# Reshaping a nanobody against a DUF1488 domain-containing protein, one step at a time

The target is a DUF1488 domain-containing protein from Paraburkholderia: MLINFPSGPAFWTTNRTIAFAAFVDGVEVICELSLEAIEEHFGASRSRRDSMIAAFDRHRSRIEAVAQRVIPQRLAAGRCPLFSRDFY

The starting binder is a nanobody, numbered sequentially along the chain: QVQLQESGGGLVQAGGSLRLSCAASGTNFSIPIMGWYRQAPGKQREWVAGILNSGDTEYADFVKGRFTISRDNAKNTVFLQMNSLKPEDTAVYYCNRVGATDDDPDNPWGKGTQVTVSS

The two are predicted to dock like this:
Amino acid sequence: MLINFPSGPAFWTTNRTIAFAAFVDGVEVICELSLEAIEEHFGASRSRRDSMIAAFDRHRSRIEAVAQRVIPQRLAAGRCPLFSRDFY
Amino acid sequence: QVQLQESGGGLVQAGGSLRLSCAASGTNFSIPIMGWYRQAPGKQREWVAGILNSGDTEYADFVKGRFTISRDNAKNTVFLQMNSLKPEDTAVYYCNRVGATDDDPDNPWGKGTQVTVSS
Repeated sequence: MLINFPSGPAFWTTNRTIAFAAFVDGVEVICELSLEAIEEHFGASRSRRDSMIAAFDRHRSRIEAVAQRVIPQRLAAGRCPLFSRDFY
Repeated sequence: QVQLQESGGGLVQAGGSLRLSCAASGTNFSIPIMGWYRQAPGKQREWVAGILNSGDTEYADFVKGRFTISRDNAKNTVFLQMNSLKPEDTAVYYCNRVGATDDDPDNPWGKGTQVTVSS
């Protein structure tokens, strides 16, 4: 399974997540990182959109490394959710 | 292979508005994440706005509050409503999926649509 993460914007979603793209064997999928995980591990306030996006951007490489580990076991229907527990 | 056709550009005075369209063909599925980009002469292509197939949106800071991205998934079409246009918005505007590379064989860039804002 070949996984890569393109550069690109992160999206604050109505699902209370930050979404970002990944490519899995050349197919685009959406990773969704919970706002709780960002608040708990990256020191951002989930009530502040700018704070959440900035924290994601500062820690993007760590978030993508976690996503790379999790995708093989959790990807379903073109989406991969990430939770606070994935960052221990 | 997806084919993209941008339209709706033109010449407009500062403070004016334009609505760009992007028709995607060559796929039977909505593209999960679409974006608008622009390239001014002598500059690199830069991201302007993005939209998920769910309808969630994000904007570059330099257009926030002035531009609105939307999509019609049934028609595989993405739009950019541009209001309060400034001379610095002058560029060729392109659409593509987020993460497409400059020489992407699977996501080729369209010809773009020219937007020119006079002062």

Every structure and every verdict on binding below is computed; none has been measured.

## I33V/T57M

What happens if I33 in CDR1 loses a little bulk while T57 in CDR2 gains a long, greasy side chain? In the starting design, I33 packs against the target's F11, A21 and I30, and T57 makes a hydrogen bond to the target's R49 through its own backbone.

The double variant is expected to be a much weaker binder, so the starting design remains the best so far. The model no longer places the binder reliably, leaving no new contacts to read. V33 is still hydrophobic but smaller, so it may fill the space less well; M57 could equally be to blame.

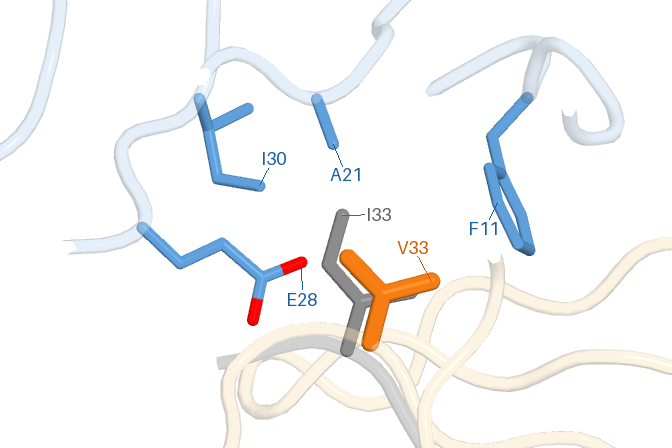
I33V, with the old side chain in gray, the new one in orange and the target's F11, A21, E28 and I30 in blue. The close-ups each come from a single predicted structure, whose polar contacts are dashed; the discussion ignores those that don't recur across predictions.

## I33Q/D56Q

Can glutamine serve at both I33 and D56? I33 sits against F11, A21 and I30 of the target. D56, in CDR2, packs on the target's T13, and its side chain hydrogen-bonds to the backbone of T14.

This pair ranks far lower and is dropped. No dependable arrangement of the complex emerges. Q33 would put a polar group among hydrophobic target residues, and Q56 gives up a negative charge; either could contribute, and the pairing can't separate them.

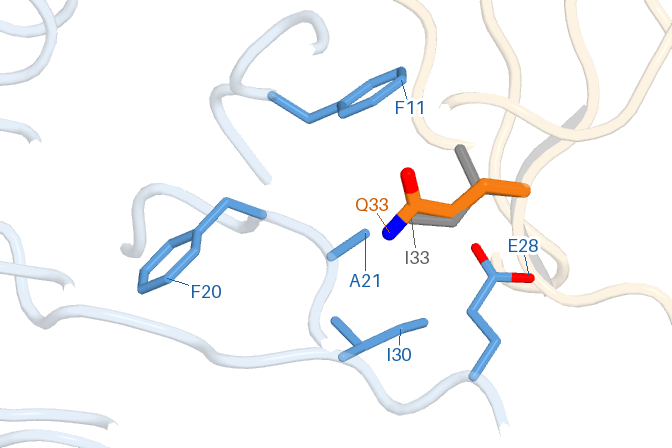
I33Q laid onto the earlier design's pose, near the target's F11, F20, A21, E28 and I30.

## G50M/T57D

Is there room for a side chain at G50, and would an acid at position 57 suit the nearby R49? G50, in CDR2, only grazes the target's F11, while T57 holds R49 through a backbone hydrogen bond.

The prediction is strongly deleterious, and the best design so far is unchanged. The binder's placement becomes uncertain, so a D57 contact with R49 can't be claimed. M50 adds considerable bulk where glycine has none, which may crowd the interface.

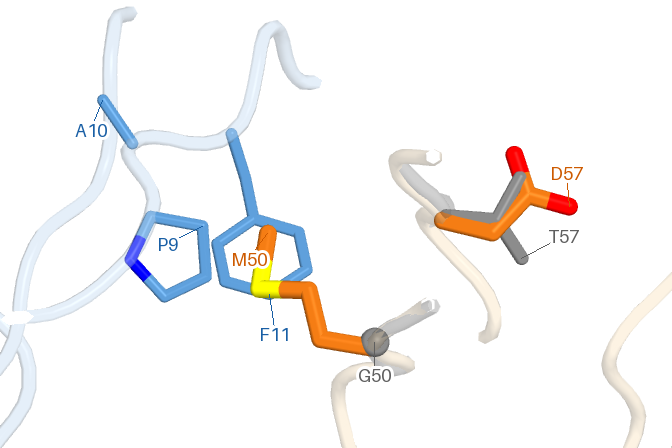
G50M/T57D laid onto the earlier design's pose, with the target's P9, A10 and F11.

## D56T/G99W

Could threonine replace D56 while a large aromatic ring takes over from G99 in CDR3? D56 packs on T13 and bonds to the backbone of T14; G99 lies lightly against the target's P6 and S7.

The variant ranks far below the best design so far and is set aside. Its pose can't be trusted in detail. T56 lacks aspartate's charge and W99 is vastly larger than glycine, so both are plausible causes and neither is isolated.

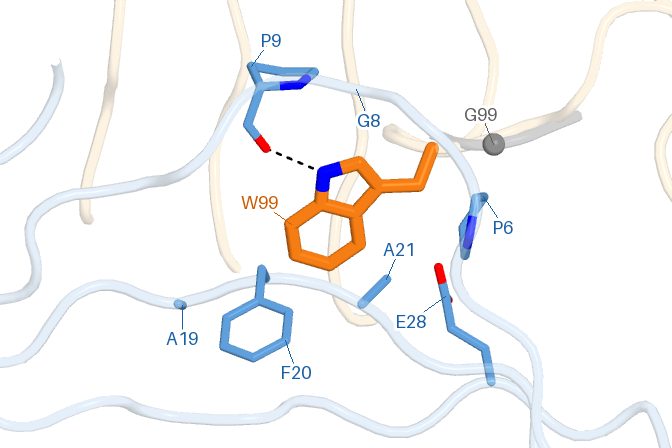
G99W, with the target's P6, G8, P9, A19, F20, A21 and E28.

## D56S/T57V

What if D56 becomes a small, neutral serine and its neighbor T57 becomes valine? The two residues begin with contacts to T13 and T14, and to R49, respectively.

A much weaker binder is expected, and neither substitution is carried forward. Again the model finds no convincing placement. S56 is polar but uncharged and shorter than aspartate, so it may not reproduce D56's contacts. Valine's effect can't be judged separately.

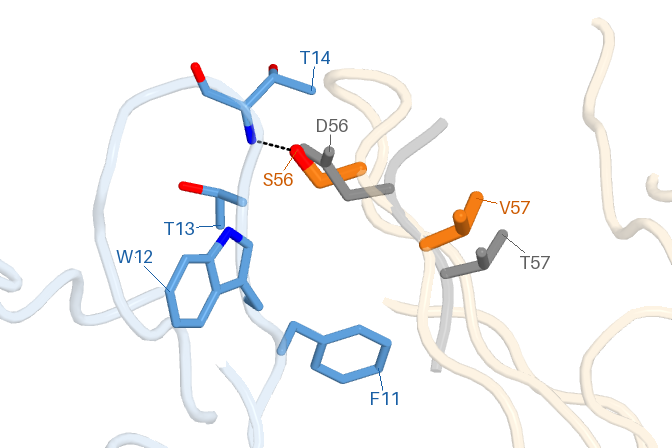
D56S/T57V, with the target's F11, W12, T13 and T14.

## F29Y/I31F

Do aromatic changes at the edge of CDR1 matter? F29 has no steady contact with the target, and I31 makes only a light one with E28.

Together they are predicted to be beneficial, and this variant becomes the best design so far, carrying Y29 and F31. Y29 now lies lightly against the target's V27 and E28, while F31 still just touches E28. The added contact at 29 may help, but the gain belongs to the pair, and such light contacts explain it only in part.

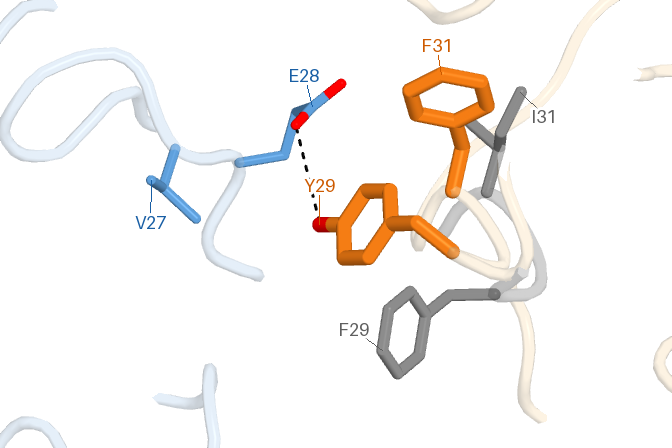
F29Y/I31F, with the target's V27 and E28.

## F31Y/I33P

Would a hydroxyl on the new F31 be tolerated, along with proline in place of I33? F31 brushes E28, whereas I33 still packs on F11, A21 and I30.

This step is predicted to be strongly deleterious, so F31 and I33 stay. The model loses confidence in how the two proteins meet. Proline restricts the backbone and has a different shape from isoleucine, which could disturb CDR1, though F31Y can't be cleared of blame.

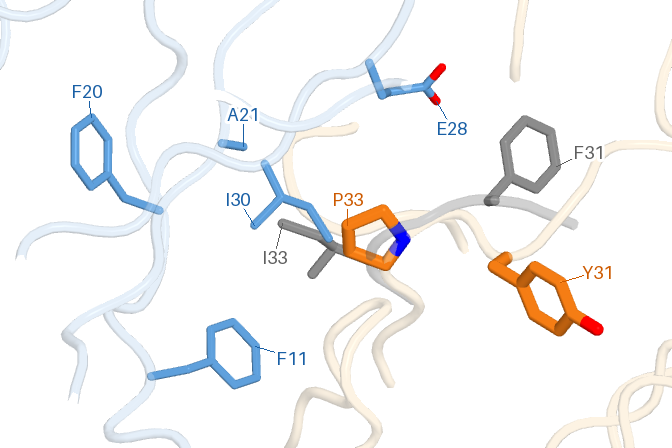
I33P/F31Y laid onto the earlier design's pose, with the target's F11, F20, A21, E28 and I30.

## F31L/N53Q

Can leucine stand in for the aromatic ring at 31, with a longer amide at 53? F31 has its light contact with E28, and N53, in CDR2, has a similar one with the target's I30.

The answer is a far lower rank, and the best design so far holds. Here the contacts can be read: neither L31 nor Q53 keeps a steady one, and D56 loses its hydrogen bond to T14. The damage therefore seems to reach beyond the two substituted sites, but which change starts it is unclear.

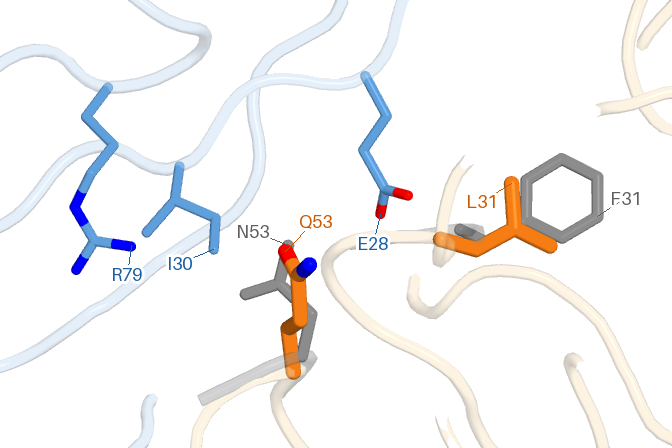
N53Q/F31L, with the target's E28, I30 and R79.

## T57G/E58T

Does the interface need the charge on E58? This CDR2 residue packs on F11, bonds to the backbone of W12 and forms a salt bridge with R49. T57, in the current best design, only skims F11.

The pair is predicted to be neutral, and is not kept. T58 packs on P9 and F11 and bonds to the backbone of A10, while G57 still skims F11. D56 loses its bond to T14 and V98, in CDR3, its packing on P9, but the binder's K64 no longer sits near the like-charged R49. These gains and losses may roughly cancel.

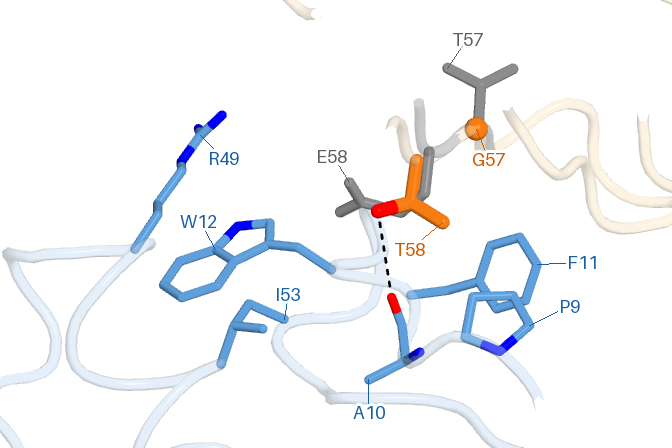
E58T/T57G, with the target's P9, A10, F11, W12, R49 and I53.

## N53T/G99S

What do two small polar changes do, one in CDR2 and one in CDR3? N53 lightly touches I30; G99 lightly touches P6 and S7.

The variant ranks lower, by a plain margin, and is left behind. T53 has no steady contact, and S99 shifts to light ones with P6 and F23. V98 trades P9 for P6, and D56 again loses its bond to T14. That lost polar contact may account for some of the drop, though the two substitutions remain entangled.

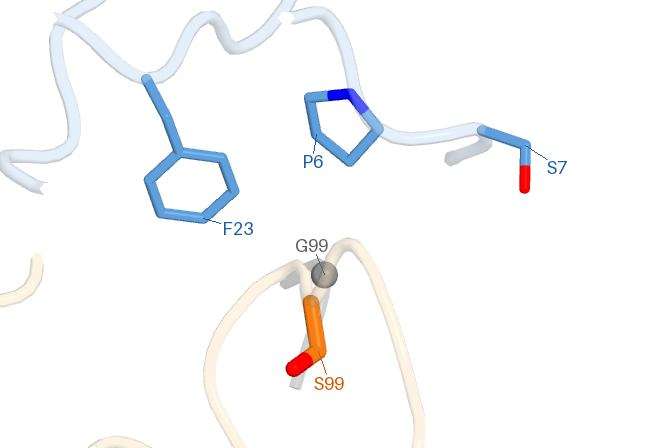
G99S, with the target's P6, S7 and F23.

## L52N/R97Y

Can L52 turn polar while R97 gives up its charge for an aromatic ring? L52, in CDR2, packs on F11. R97, in CDR3, packs on F23 and forms a salt bridge with the target's E28.

Expected binding is much weaker, so L52 and R97 remain. No pose is reliable enough to show replacement contacts. N52 is a poor match for hydrophobic F11, and Y97 cannot offer E28 a positive charge; both losses could matter.

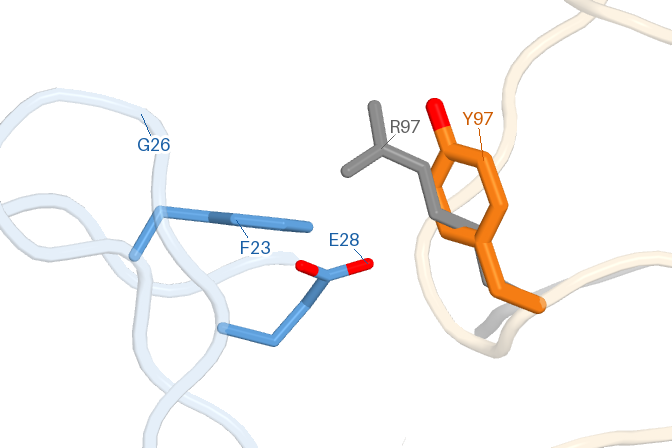
R97Y laid onto the earlier design's pose, with the target's F23, G26 and E28.

## G50E/L52F

If L52 stays hydrophobic but grows into phenylalanine, and G50 becomes glutamate, does the F11 region accept them? L52 packs on F11, and G50 just meets it.

This double substitution ranks far lower and goes no further. The predicted complex is too uncertain to interpret closely. Both side chains are bigger than those they replace, so crowding is a reasonable guess, and E50 also brings a charge close to F11.

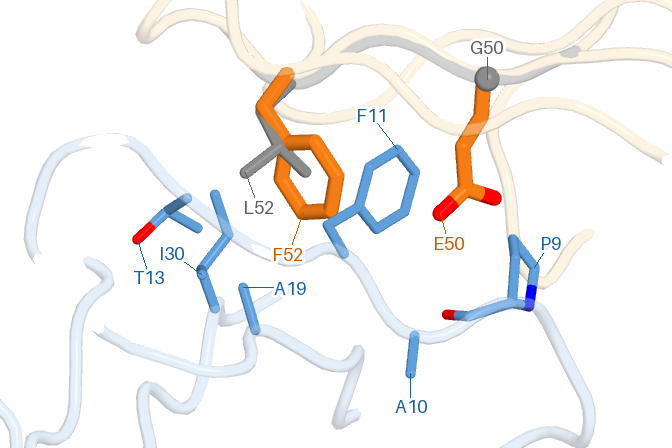
L52F/G50E laid onto the earlier design's pose, with the target's P9, A10, F11, T13, A19 and I30.

## L52H/T57S

Might histidine work at 52, alongside the mild change from T57 to serine? The starting contacts are L52's packing on F11 and T57's slight touch on the same residue.

The pair is predicted to be strongly deleterious, and the best design so far stands. The model can't settle on a binding arrangement. H52 is more polar than leucine and so less suited to F11, a likelier culprit than the modest T57S, but this step doesn't prove it.

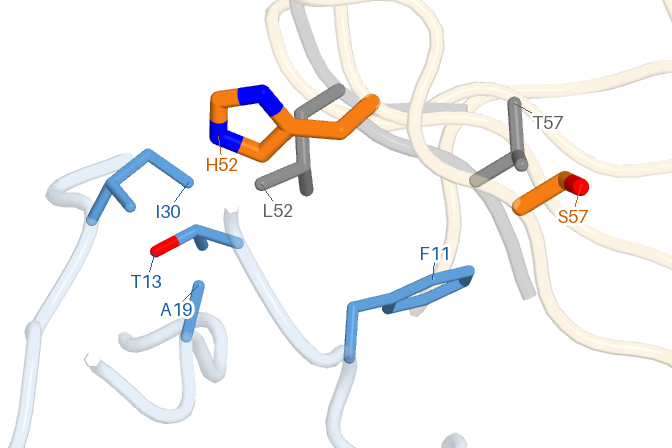
L52H/T57S, with the target's F11, T13, A19 and I30.

## P32Y/G50W

Can two large aromatic residues enlarge the contact surface? P32, in CDR1, packs on E28 and I30, and G50 skims F11.

Much weaker binding is expected, and both original residues stay. Confidence in the pose disappears. W50 puts a very large side chain where there was none, and Y32 is also bulkier than proline, so a clash is plausible at either site.

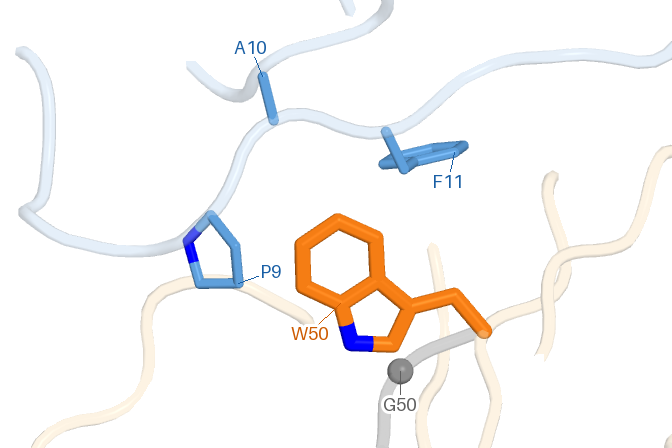
G50W, with the target's P9, A10 and F11.

## S54N/E58A

What if E58 loses its polar group altogether, while S54 becomes asparagine? E58 packs on F11, bonds to the backbone of W12 and pairs with R49; S54, also in CDR2, has no steady target contact.

The combination ranks higher and becomes the best design so far, adding N54 and A58 to Y29 and F31. A58 keeps the packing on F11 but not the polar contacts. N54 lightly meets T14 and N15, and D56 now packs on T14 too. Those additions may outweigh what E58 gave up, although the contacts don't show how much each substitution contributes.

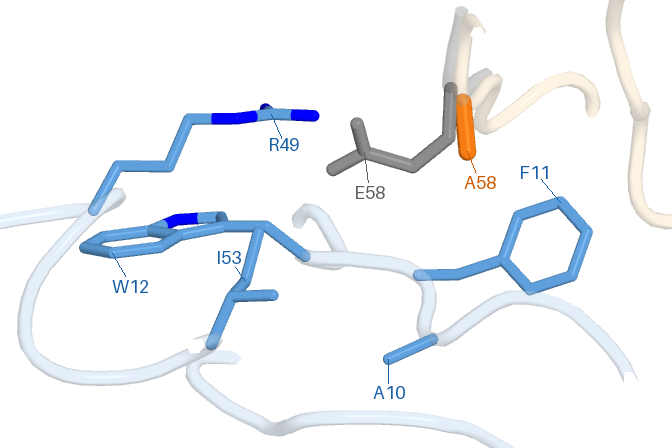
E58A, with the target's A10, F11, W12, R49 and I53.

## F31K/L52Y

Could a positive charge at 31 attract E28 while tyrosine covers F11 from position 52? F31 touches E28 lightly, and L52 packs on F11.

The result is a far lower rank, and both substitutions are rejected. With no trustworthy pose, a K31 pairing with E28 can't be confirmed. Y52 is larger and more polar than leucine, which may spoil the fit against F11; K31 gives up the aromatic ring.

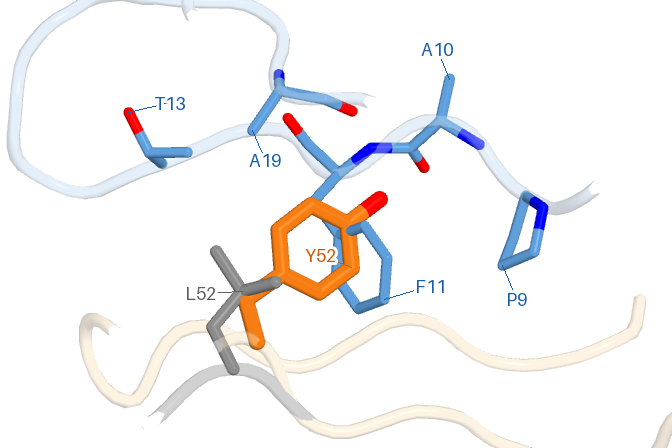
L52Y laid onto the earlier design's pose, with the target's P9, A10, F11, T13 and A19.

## The best design overall

The best design is the one carrying F29Y, I31F, S54N and E58A. It ranks far higher than the starting nanobody, with moderate confidence in its modelled interface: QVQLQESGGGLVQAGGSLRLSCAASGTNYSFPIMGWYRQAPGKQREWVAGILNNGDTAYADFVKGRFTISRDNAKNTVFLQMNSLKPEDTAVYYCNRVGATDDDPDNPWGKGTQVTVSS

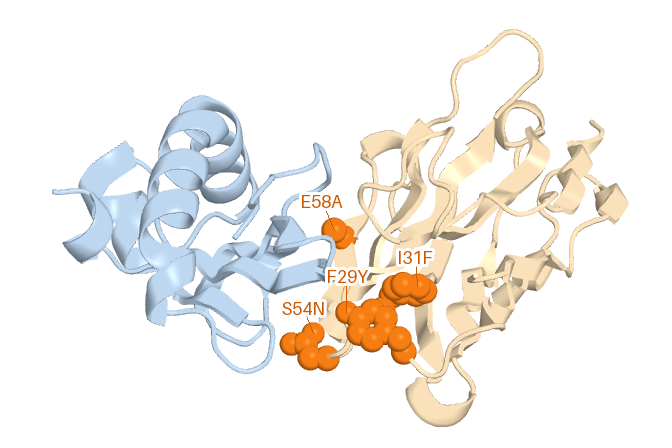
The whole final complex, with the target in pale blue, the binder in pale orange and the side chains that differ from the start as orange spheres.

## What this target wants from a binder

The predictions favor a hydrophobic center built around the target's F11. I33 reaches F11, A21 and I30, and L52 packs on F11. Valine, glutamine and proline at 33, and asparagine, phenylalanine, histidine and tyrosine at 52, all came in pairs that ranked far lower. Keeping isoleucine and leucine is the safer choice, though no single substitution was isolated.

Beside that center, D56 suits T13 and T14 with a short, acidic side chain; pairs containing glutamine, threonine or serine there all fared badly. G50 is best left small, since methionine, glutamate and tryptophan each featured in a failed pair. P32 on E28 and I30, and R97 near F23 and E28, also look worth keeping, on the thinner evidence of one paired test each.

Position 58 is more forgiving. Threonine came out neutral and alanine was part of an improvement, so a salt bridge to R49 appears dispensable. At 31, phenylalanine is favored over the tyrosine, leucine and lysine tried in pairs.

The main things to avoid are added bulk at G50, polar replacements at I33 or L52, and loss of the acid at D56. Light contacts at the edge, such as those of Y29 and N54, may be worth seeking once the center is secure.